Binder design against an MvaT DNA-binding domain-containing protein

The target is an MvaT DNA-binding domain-containing protein from Gammaproteobacteria.

Target sequence: MSIVHEYRNTESEIERLQQHLEKLKGSEQLQKELEFEKKLRDLMEKHQKSLRDVISLLDPDSKLKGQVTSGQADSRRKPRQLKTYKNPHNGEVIETKGGNHTGLKAWKAEYGAEVVDSWLQ

Starting minibinder: SAFARRAAGMSPAERRRERREGIRLIRRIRRLRRRVLRRMRRTRDPEEREALSLLDRVLRALEDIAIEEVEALS

In silico complex, binder last:
Amino acid sequence: MSIVHEYRNTESEIERLQQHLEKLKGSEQLQKELEFEKKLRDLMEKHQKSLRDVISLLDPDSKLKGQVTSGQADSRRKPRQLKTYKNPHNGEVIETKGGNHTGLKAWKAEYGAEVVDSWLQ
Amino acid sequence: SAFARRAAGMSPAERRRERREGIRLIRRIRRLRRRVLRRMRRTRDPEEREALSLLDRVLRALEDIAIEEVEALS
């Protein structure tokens, strides 16, 4: 067996071991994340905190908005409603807040704007 | 689970409302995670970077919990 073949075989084995190591590292990382999640759930239950409670504590934008007196001050920047279109030909769903969605433009080009507008859920 | 028991006691209308609220909460968490990750890339303070990394780990876990709750309401 030539030294070139031995080198190439060694290279292939290194690559295979690296892929296996990445799989093992991914499994260990997943287990650590699941354990952290469980401890977080237990802590939230112990202190009687919901997800909304915790996110409100962590999100400064939410605190600023919550300090604005009754929601009429927010009506000036009321976000657009989320629109959902379902294509009956392929079952694909597009959710958009506006009409400048690339996928929706493609559907309108293929089927016509009036037809696509009728797919609004 | 405690959430699953609460969900079982909901009317269909309550389930739909809670599901919509849960989806909005997931989107809020994802926006917050993007802001945290952006700030991690820009900060030159190692202590701030570490704190933001821990915050993102917490937010990832909260996102997983929120997704699981929305699925339970389906």
């Amino acid at each position: 067996m030539s030294i070139v073949h031995e080198y190439r075989n060694t290279e292939s084995e290194i690559e295979r071991l690296q892929q296996h190591l990445e799989k093992l590292k991914g499994s260990e990382q997943l287990q650590k994340e699941l354990e952290f999640e469980k401890k977080l759930r237990d802590l939230m239950e112990k202190h009687q905190k919901s997800l909304r409670d915790v996110i409100s504590l962590l999100d400064p934008d939410s605190k600023l908005k919550g300090q604005v007196t009754s929601g009429q001050a927010d009506s000036r920047r009321k976000p657009r409603q989320l629109k959902t279109y379902k294509n009956p030909h392929n079952g694909e769903v597009i959710e958009t807040k506006g009409g400048n969605h690339t996928g929706l433009k493609a559907w309108k080009a293929e089927y016509g704007a009036e037809v696509v507008d009728s797919w609004l859920q | 689970s405690a959430f699953a028991r609460r969900a079982a006691g909901m009317s269909p209308a309550e389930r739909r409302r809670e599901r919509r609220e849960g989806i909005r909460l997931i989107r809020r968490i994802r926006r917050l995670r993007r802001r945290v990750l952006r700030r991690m890339r820009r900060t030159r303070d190692p202590e701030e970077r570490e704190a933001l990394s821990l915050l993102d780990r917490v937010l990832r876990a909260l996102e997983d919990i929120a997704i699981e709750e929305v699925e339970a309401l389906s």

All structures and changes in binding described here are predicted, not measured.

Design 1. Problem: The binder takes Gly9 to Ala, Glu18 to Met, Asp45 to Ser and Val58 to Thr. Only Val58, in helix 3, has a steady contact, with target Phe36. How does complex formation respond? Solution: It is predicted to be disfavoured, so the start remains the running best. No reliable pose emerges, and the contacts cannot single out a cause.

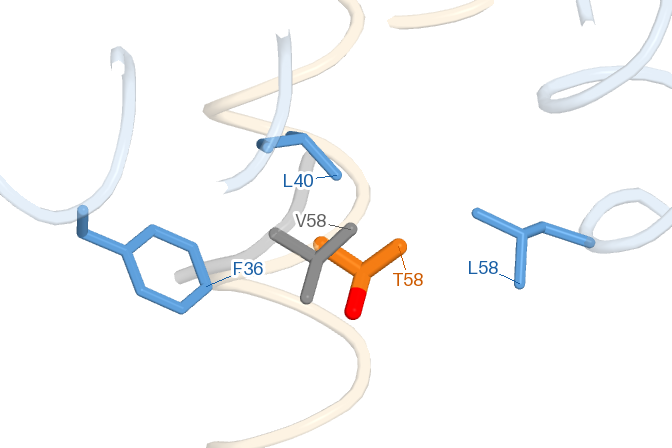
Val58 to Thr overlaid near target Phe36, Leu40 and Leu58, with the old side chain gray, the new orange and target residues blue. Dashes in these pictures mark polar contacts in a single prediction; the discussion ignores those that don't recur across predictions.

Design 2. Problem: Rate Ile29 to Ala, Leu59 to Met, Arg60 to Lys and Glu69 to Trp. Ile29 rests on target Ile55, Leu59 grazes target Ile55 and Leu58, Arg60 pairs with target Glu33, and Glu69 meets target Leu51. Solution: Harmful, most likely. The binder's placement becomes uncertain, perhaps because several contacts change at once.

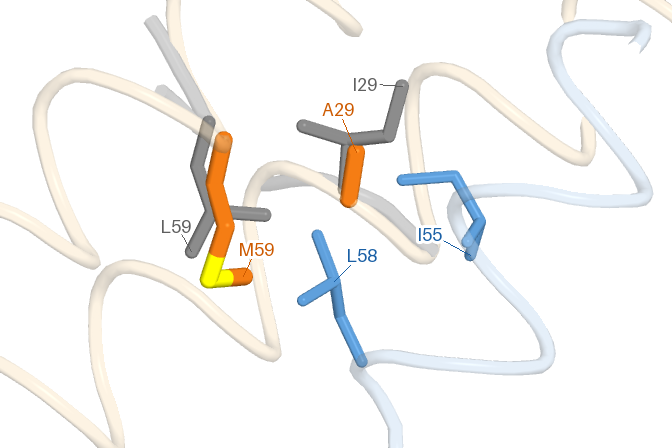
Ile29 to Ala and Leu59 to Met overlaid near target Ile55 and Leu58.

Design 3. Problem: In helix 2, Glu21 brushes target Arg52 and Arg35 forms a salt bridge with target Asp61. Do Glu21 to Lys and Arg35 to His make a stronger binder? Solution: No, it is predicted to be weaker, with no dependable pose. Lysine may repel the target arginine, while mostly neutral histidine pairs poorly with aspartate.

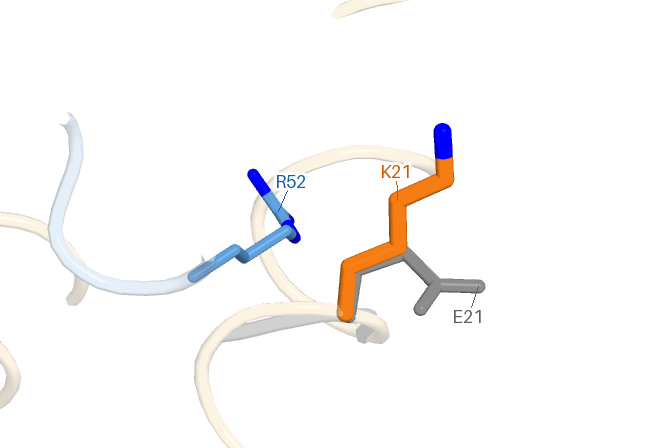
Glu21 to Lys overlaid near target Arg52.

Design 4. Problem: Leu62 nestles among target Leu40, Leu51, Val54 and Ile55, and Ile65 lies against target Glu37, Arg41 and Leu51. Predict the effect of Leu62 to Met and Ile65 to Trp. Solution: Complex formation is predicted to suffer, and the docking is unresolved. This largely hydrophobic patch may be selective about side-chain shape.

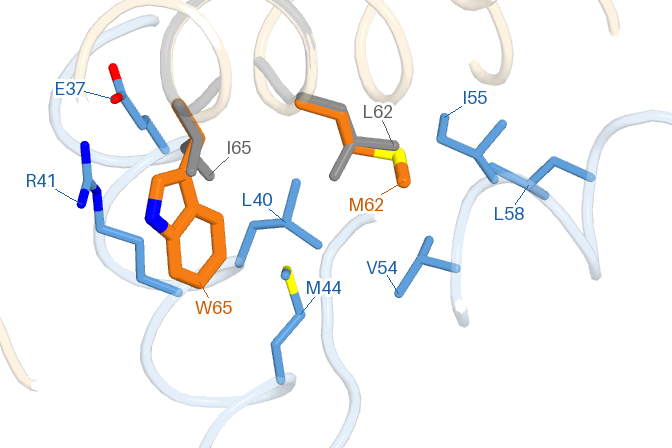
Leu62 to Met and Ile65 to Trp overlaid near target Leu40, Arg41, Val54 and Ile55.

Design 5. Problem: Rate Leu32 to Ile and Ala61 to Ser. Leu32 leans on target Asp59, and Ala61 on target Phe36 and Glu37. Solution: Probably harmful to binding, with no trustworthy pose. Serine may be too polar beside the aromatic ring, though the isoleucine could also matter.

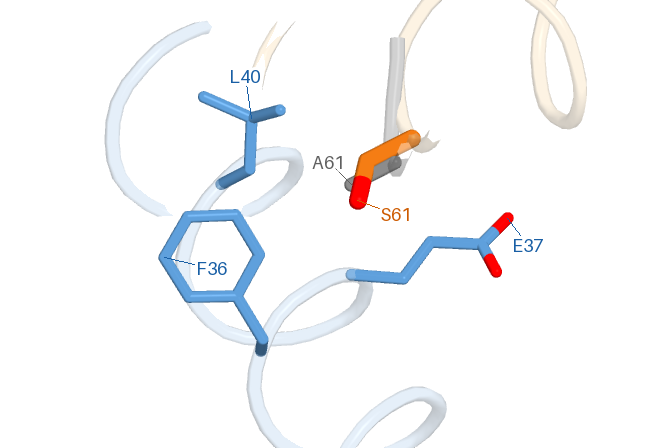
Ala61 to Ser near target Phe36, Glu37 and Leu40.

Design 6. Problem: Arg57 lies along target Phe36, and Glu69 against target Leu51. Does binding strengthen with Arg57 to His and Glu69 to Met? Solution: No, weaker binding is expected. The model finds no firm placement, and the earlier contacts do not explain why.

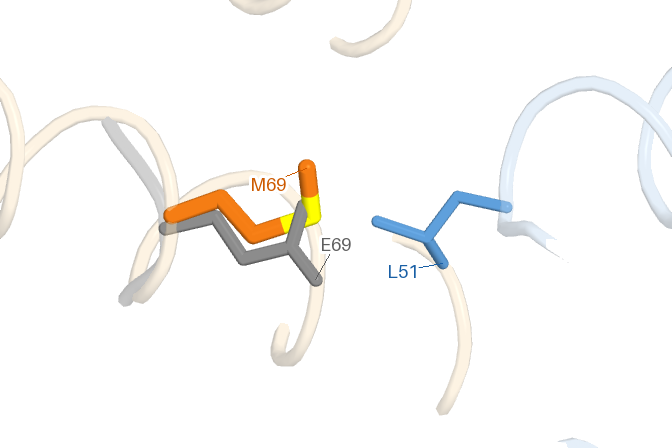
Glu69 to Met overlaid near target Leu51.

Design 7. Problem: Predict the outcome of Arg28 to His and Glu69 to Leu. Arg28, in helix 2, touches target Ile55 and pairs with target Asp59; Glu69 contacts target Leu51. Solution: The complex is predicted to be less favoured, and its geometry is uncertain. Histidine plausibly lacks the reach and charge for that salt bridge.

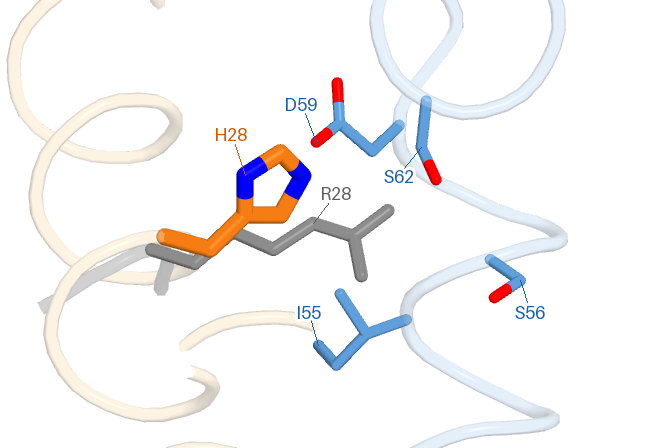
Arg28 to His overlaid near target Ile55, Ser56, Asp59 and Ser62.

Design 8. Problem: Rate Glu18 to Phe, at a position without a steady partner, and Glu69 to Gln, beside target Leu51. Solution: Most likely harmful, with no credible pose. Both substitutions remove negative charge, but the contacts offer no clear explanation.

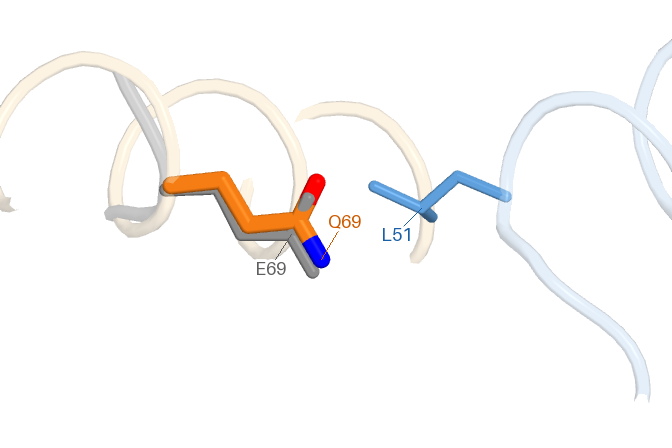
Glu69 to Gln overlaid near target Leu51.

Design 9. Problem: Do Leu32 to Ile, Arg35 to Gln, Val58 to Glu and Ala66 to Pro give a stronger binder? The old residues meet target Asp59, Asp61, Phe36 and, faintly, Leu51, respectively. Solution: No, the prediction is weaker binding and no settled pose. Proline may kink helix 3, and glutamate suits an aromatic face poorly.

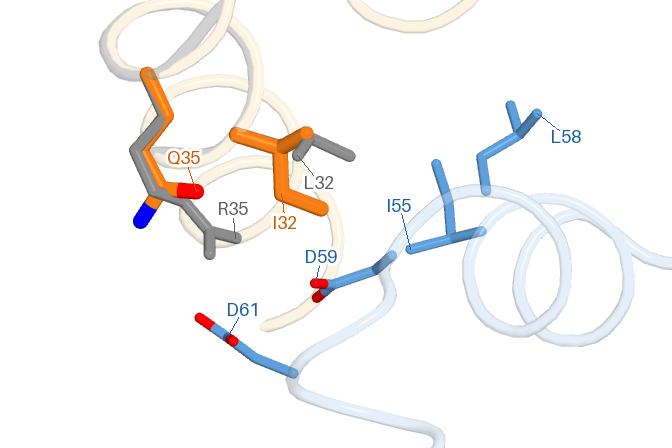
Leu32 to Ile and Arg35 to Gln overlaid near target Ile55, Leu58, Asp59 and Asp61.

Design 10. Problem: Leu62 fills the hydrophobic patch around target Leu40, and Glu69 touches target Leu51. How do Leu62 to Trp and Glu69 to Lys affect complex formation? Solution: It is predicted to be disfavoured, without a reliable pose. As with methionine, the replacement may fit the patch less well than leucine.

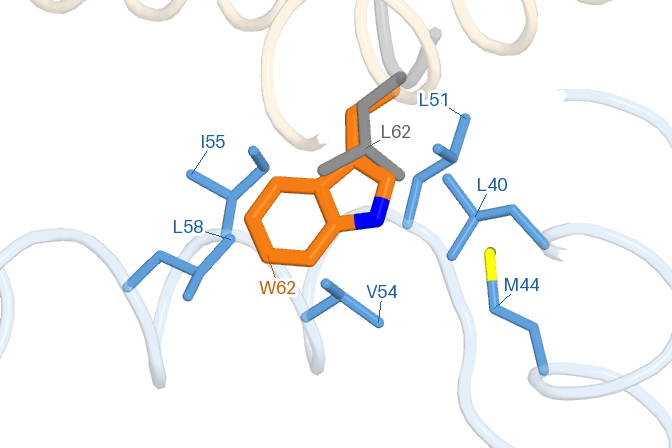
Leu62 to Trp overlaid near target Leu40, Leu51, Val54 and Ile55.

Design 11. Problem: Rate Arg57 to Ala and Asp64 to Ser. Arg57 rests on target Phe36, and Asp64 sits near the like-charged target Glu37. Solution: Beneficial, most likely, and this becomes the running best. Ser64 hydrogen-bonds to target Glu37, Ala57 only skims target Phe36, and binder Arg35 loses its salt bridge. Trading repulsion for a hydrogen bond may outweigh those losses, although neither substitution is tested alone.

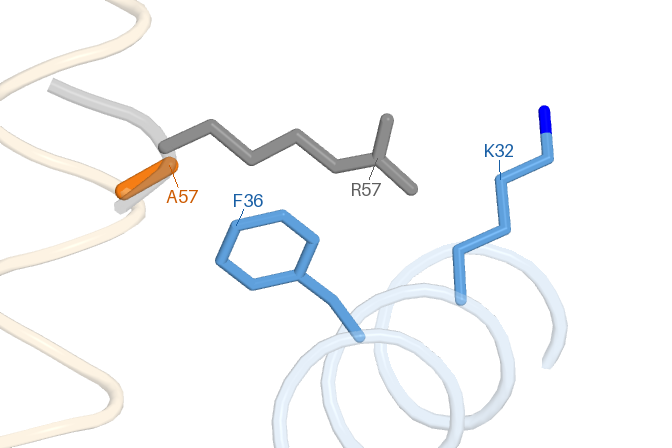
Arg57 to Ala near target Lys32 and Phe36.

Design 12. Problem: Leu25 presses on target Leu51 and Ile55, and Ala61 on target Phe36 and Glu37. Is binding stronger with Leu25 to Pro and Ala61 to Glu? Solution: No, it is predicted to be far weaker than the running best, with no dependable pose. Proline may disrupt helix 2, while glutamate brings bulk and negative charge to an acidic neighbourhood.

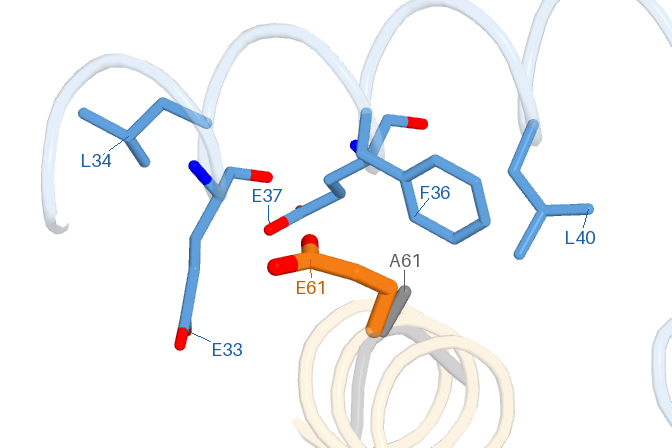
Ala61 to Glu overlaid near target Glu33, Phe36 and Glu37.

Design 13. Problem: Predict the outcome of Ala2 to Leu and Glu68 to Asp. Ala2, in helix 1, has no steady partner; Glu68 pairs with target Arg41 near target Glu37. Solution: Complex formation is predicted to be favoured, and both substitutions carry forward. Asp68 keeps the same neighbours. Leu2 makes a backbone hydrogen bond to target Glu45, binder Arg5 pairs with that glutamate, and Arg35 regains its salt bridge. Recruiting helix 1 may explain the gain.

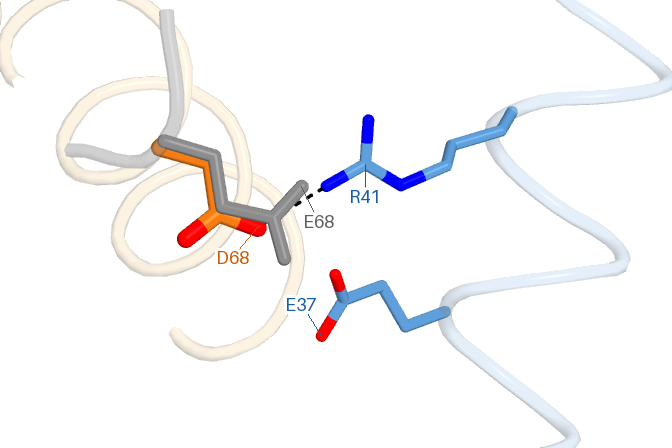
Glu68 to Asp near target Glu37 and Arg41.

Design 14. Problem: Rate Leu2 to Arg, Arg6 to Gln, Ala61 to Gln and Glu69 to Ala. Leu2 bonds to target Glu45, Arg6 has no steady contact, Ala61 meets target Phe36 and Glu37, and Glu69 touches target Leu51. Solution: Very harmful, most likely, leaving the placement uncertain. Glutamine may crowd alanine's site, or helix 1 may lose its hold.

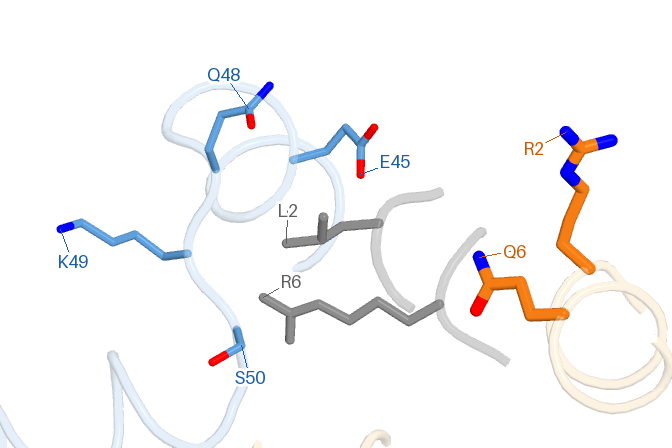
Leu2 to Arg and Arg6 to Gln overlaid near target Glu45, Gln48, Lys49 and Ser50.

Design 15. Problem: Arg28 now engages target Ile55, Asp59 and Ser62, while Ile65 contacts target Glu37, Leu40, Arg41 and Leu51. Do Arg28 to Leu and Ile65 to Leu strengthen binding? Solution: No, much weaker binding is expected, and no firm pose appears. Leucine cannot reproduce arginine's salt bridge or hydrogen bond, and its branching may fit position 65 poorly.

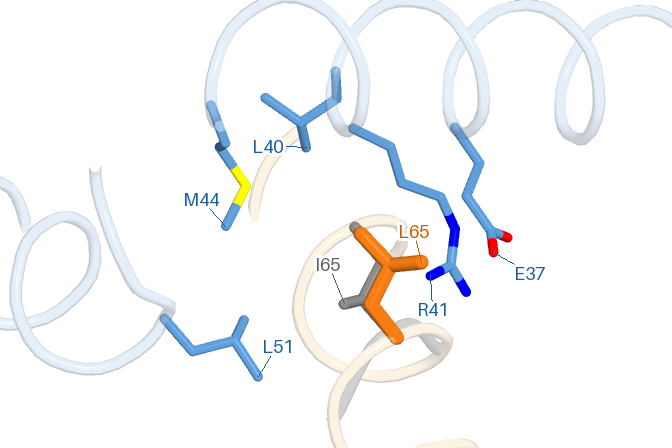
Ile65 to Leu overlaid near target Glu37, Leu40, Arg41 and Leu51.

Design 16. Problem: What do Arg35 to Ile and Ile65 to Asn do to complex formation? Arg35 pairs with target Asp61, and Ile65 covers target Leu40, Leu51 and their neighbours. Solution: It is predicted to be strongly disfavoured, with the docking unresolved. A polar amide on the hydrophobic patch is a plausible cause, alongside the lost charge pair.

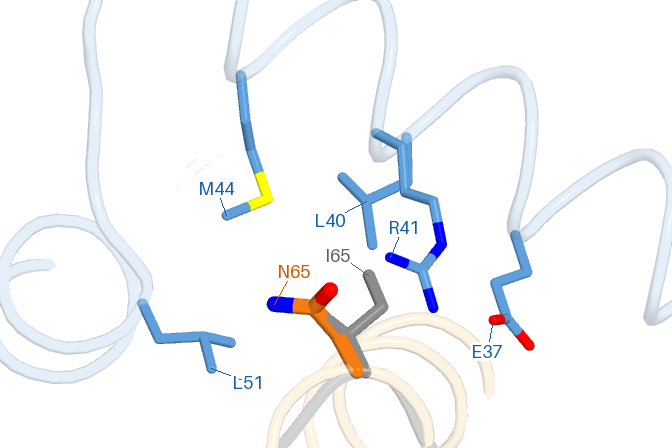
Ile65 to Asn overlaid near target Glu37, Leu40, Arg41 and Leu51.

Design 17. Problem: Rate Val58 to Thr and Ala66 to Gly. Val58 rests on target Phe36, and Ala66 grazes target Leu51. Solution: Probably beneficial, giving a new running best. Both positions keep their contacts. Binder Leu25 gains target Arg52 and binder Leu54 gains target Phe36, while Leu62 and Ile65 lose some packing. The helices may settle differently, but the contacts do not clearly explain the gain. Threonine also appears in design 1, so its effect may depend on the accompanying residues.

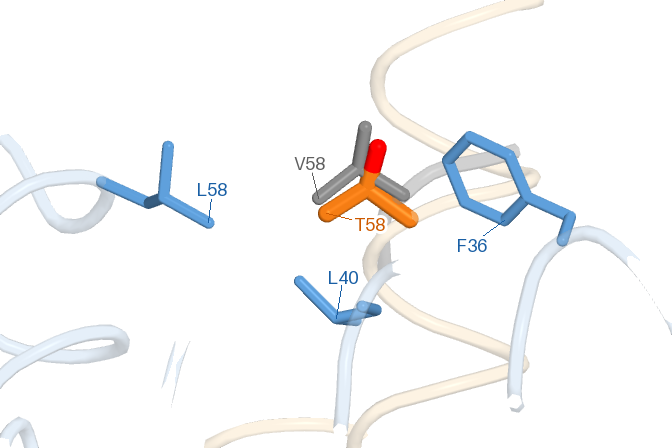
Val58 to Thr near target Phe36, Leu40 and Leu58.

Design 18. Problem: Do Ala13 to Arg, Glu21 to Asp, Ile29 to Ala and Leu55 to Lys make a stronger binder? Ala13 has no steady partner, Glu21 now pairs with target Arg52, Ile29 touches target Ile55, and Leu55 meets target Leu58. Solution: Yes, it is predicted to be stronger, and all four are kept. Arg13 has no steady partner either, and Asp21 and Ala29 retain only faint contacts. Lys55 still lies against target Leu58 and adds a hydrogen bond to its backbone. Binder Thr58 and Leu59 also close onto that leucine, and Arg28 bonds to target Ser56. Trimming Ile29, which does not rescue design 2, may here allow a closer approach, though no single substitution can be credited.

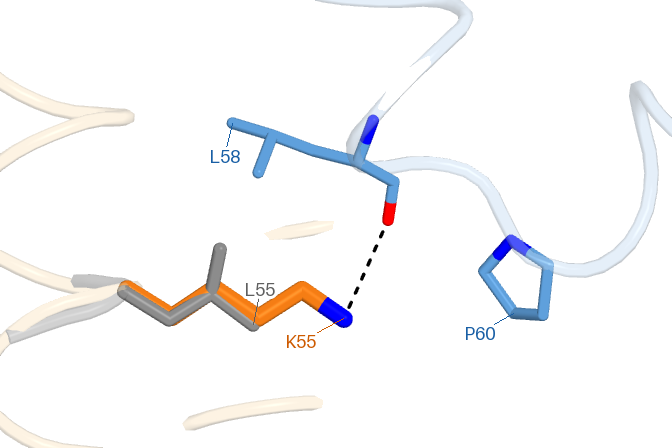
Leu55 to Lys overlaid near target Leu58 and Pro60.

Design 18 is the overall best, combining the substitutions of designs 11, 13, 17 and 18. It is predicted to bind far better than the start, with a confidently modelled interface.

Final minibinder: SLFARRAAGMSPRERRRERRDGIRLIRRARRLRRRVLRRMRRTRDPEEREALSLKDATLRALESIGIDEVEALS

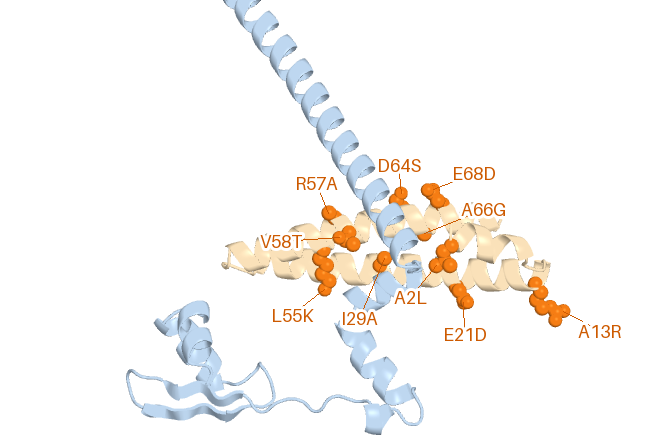
The final complex, with the target pale blue, the binder pale orange and side chains that differ from the start as orange spheres.

The predictions favour an aliphatic core of binder Leu25, Leu62 and Ile65 over target Leu40, Leu51, Val54 and Ile55. Target Phe36 takes a small Ala61, flanked by binder Leu54 and Thr58. Target Leu58 suits binder Leu59 and Lys55, whose long chain can both pack and hydrogen-bond.

Around this core, they favour complementary charges: binder Arg5, Arg28, Arg35 and Arg60 face target Glu45, Asp59, Asp61 and Glu33, respectively, and binder Asp68 faces target Arg41. A neutral hydrogen-bond donor at binder position 64 suits target Glu37, and Leu2 ties helix 1 to target Glu45, Gln48 and Ser50.

The predictions discourage helical prolines, larger or polar residues at binder position 61, reshaping Leu62 or Ile65, and replacing Arg28 or Arg35. Every design that changes binder Glu69 also fares worse, for no evident reason. Because substitutions always come in groups, each of these preferences remains an inference.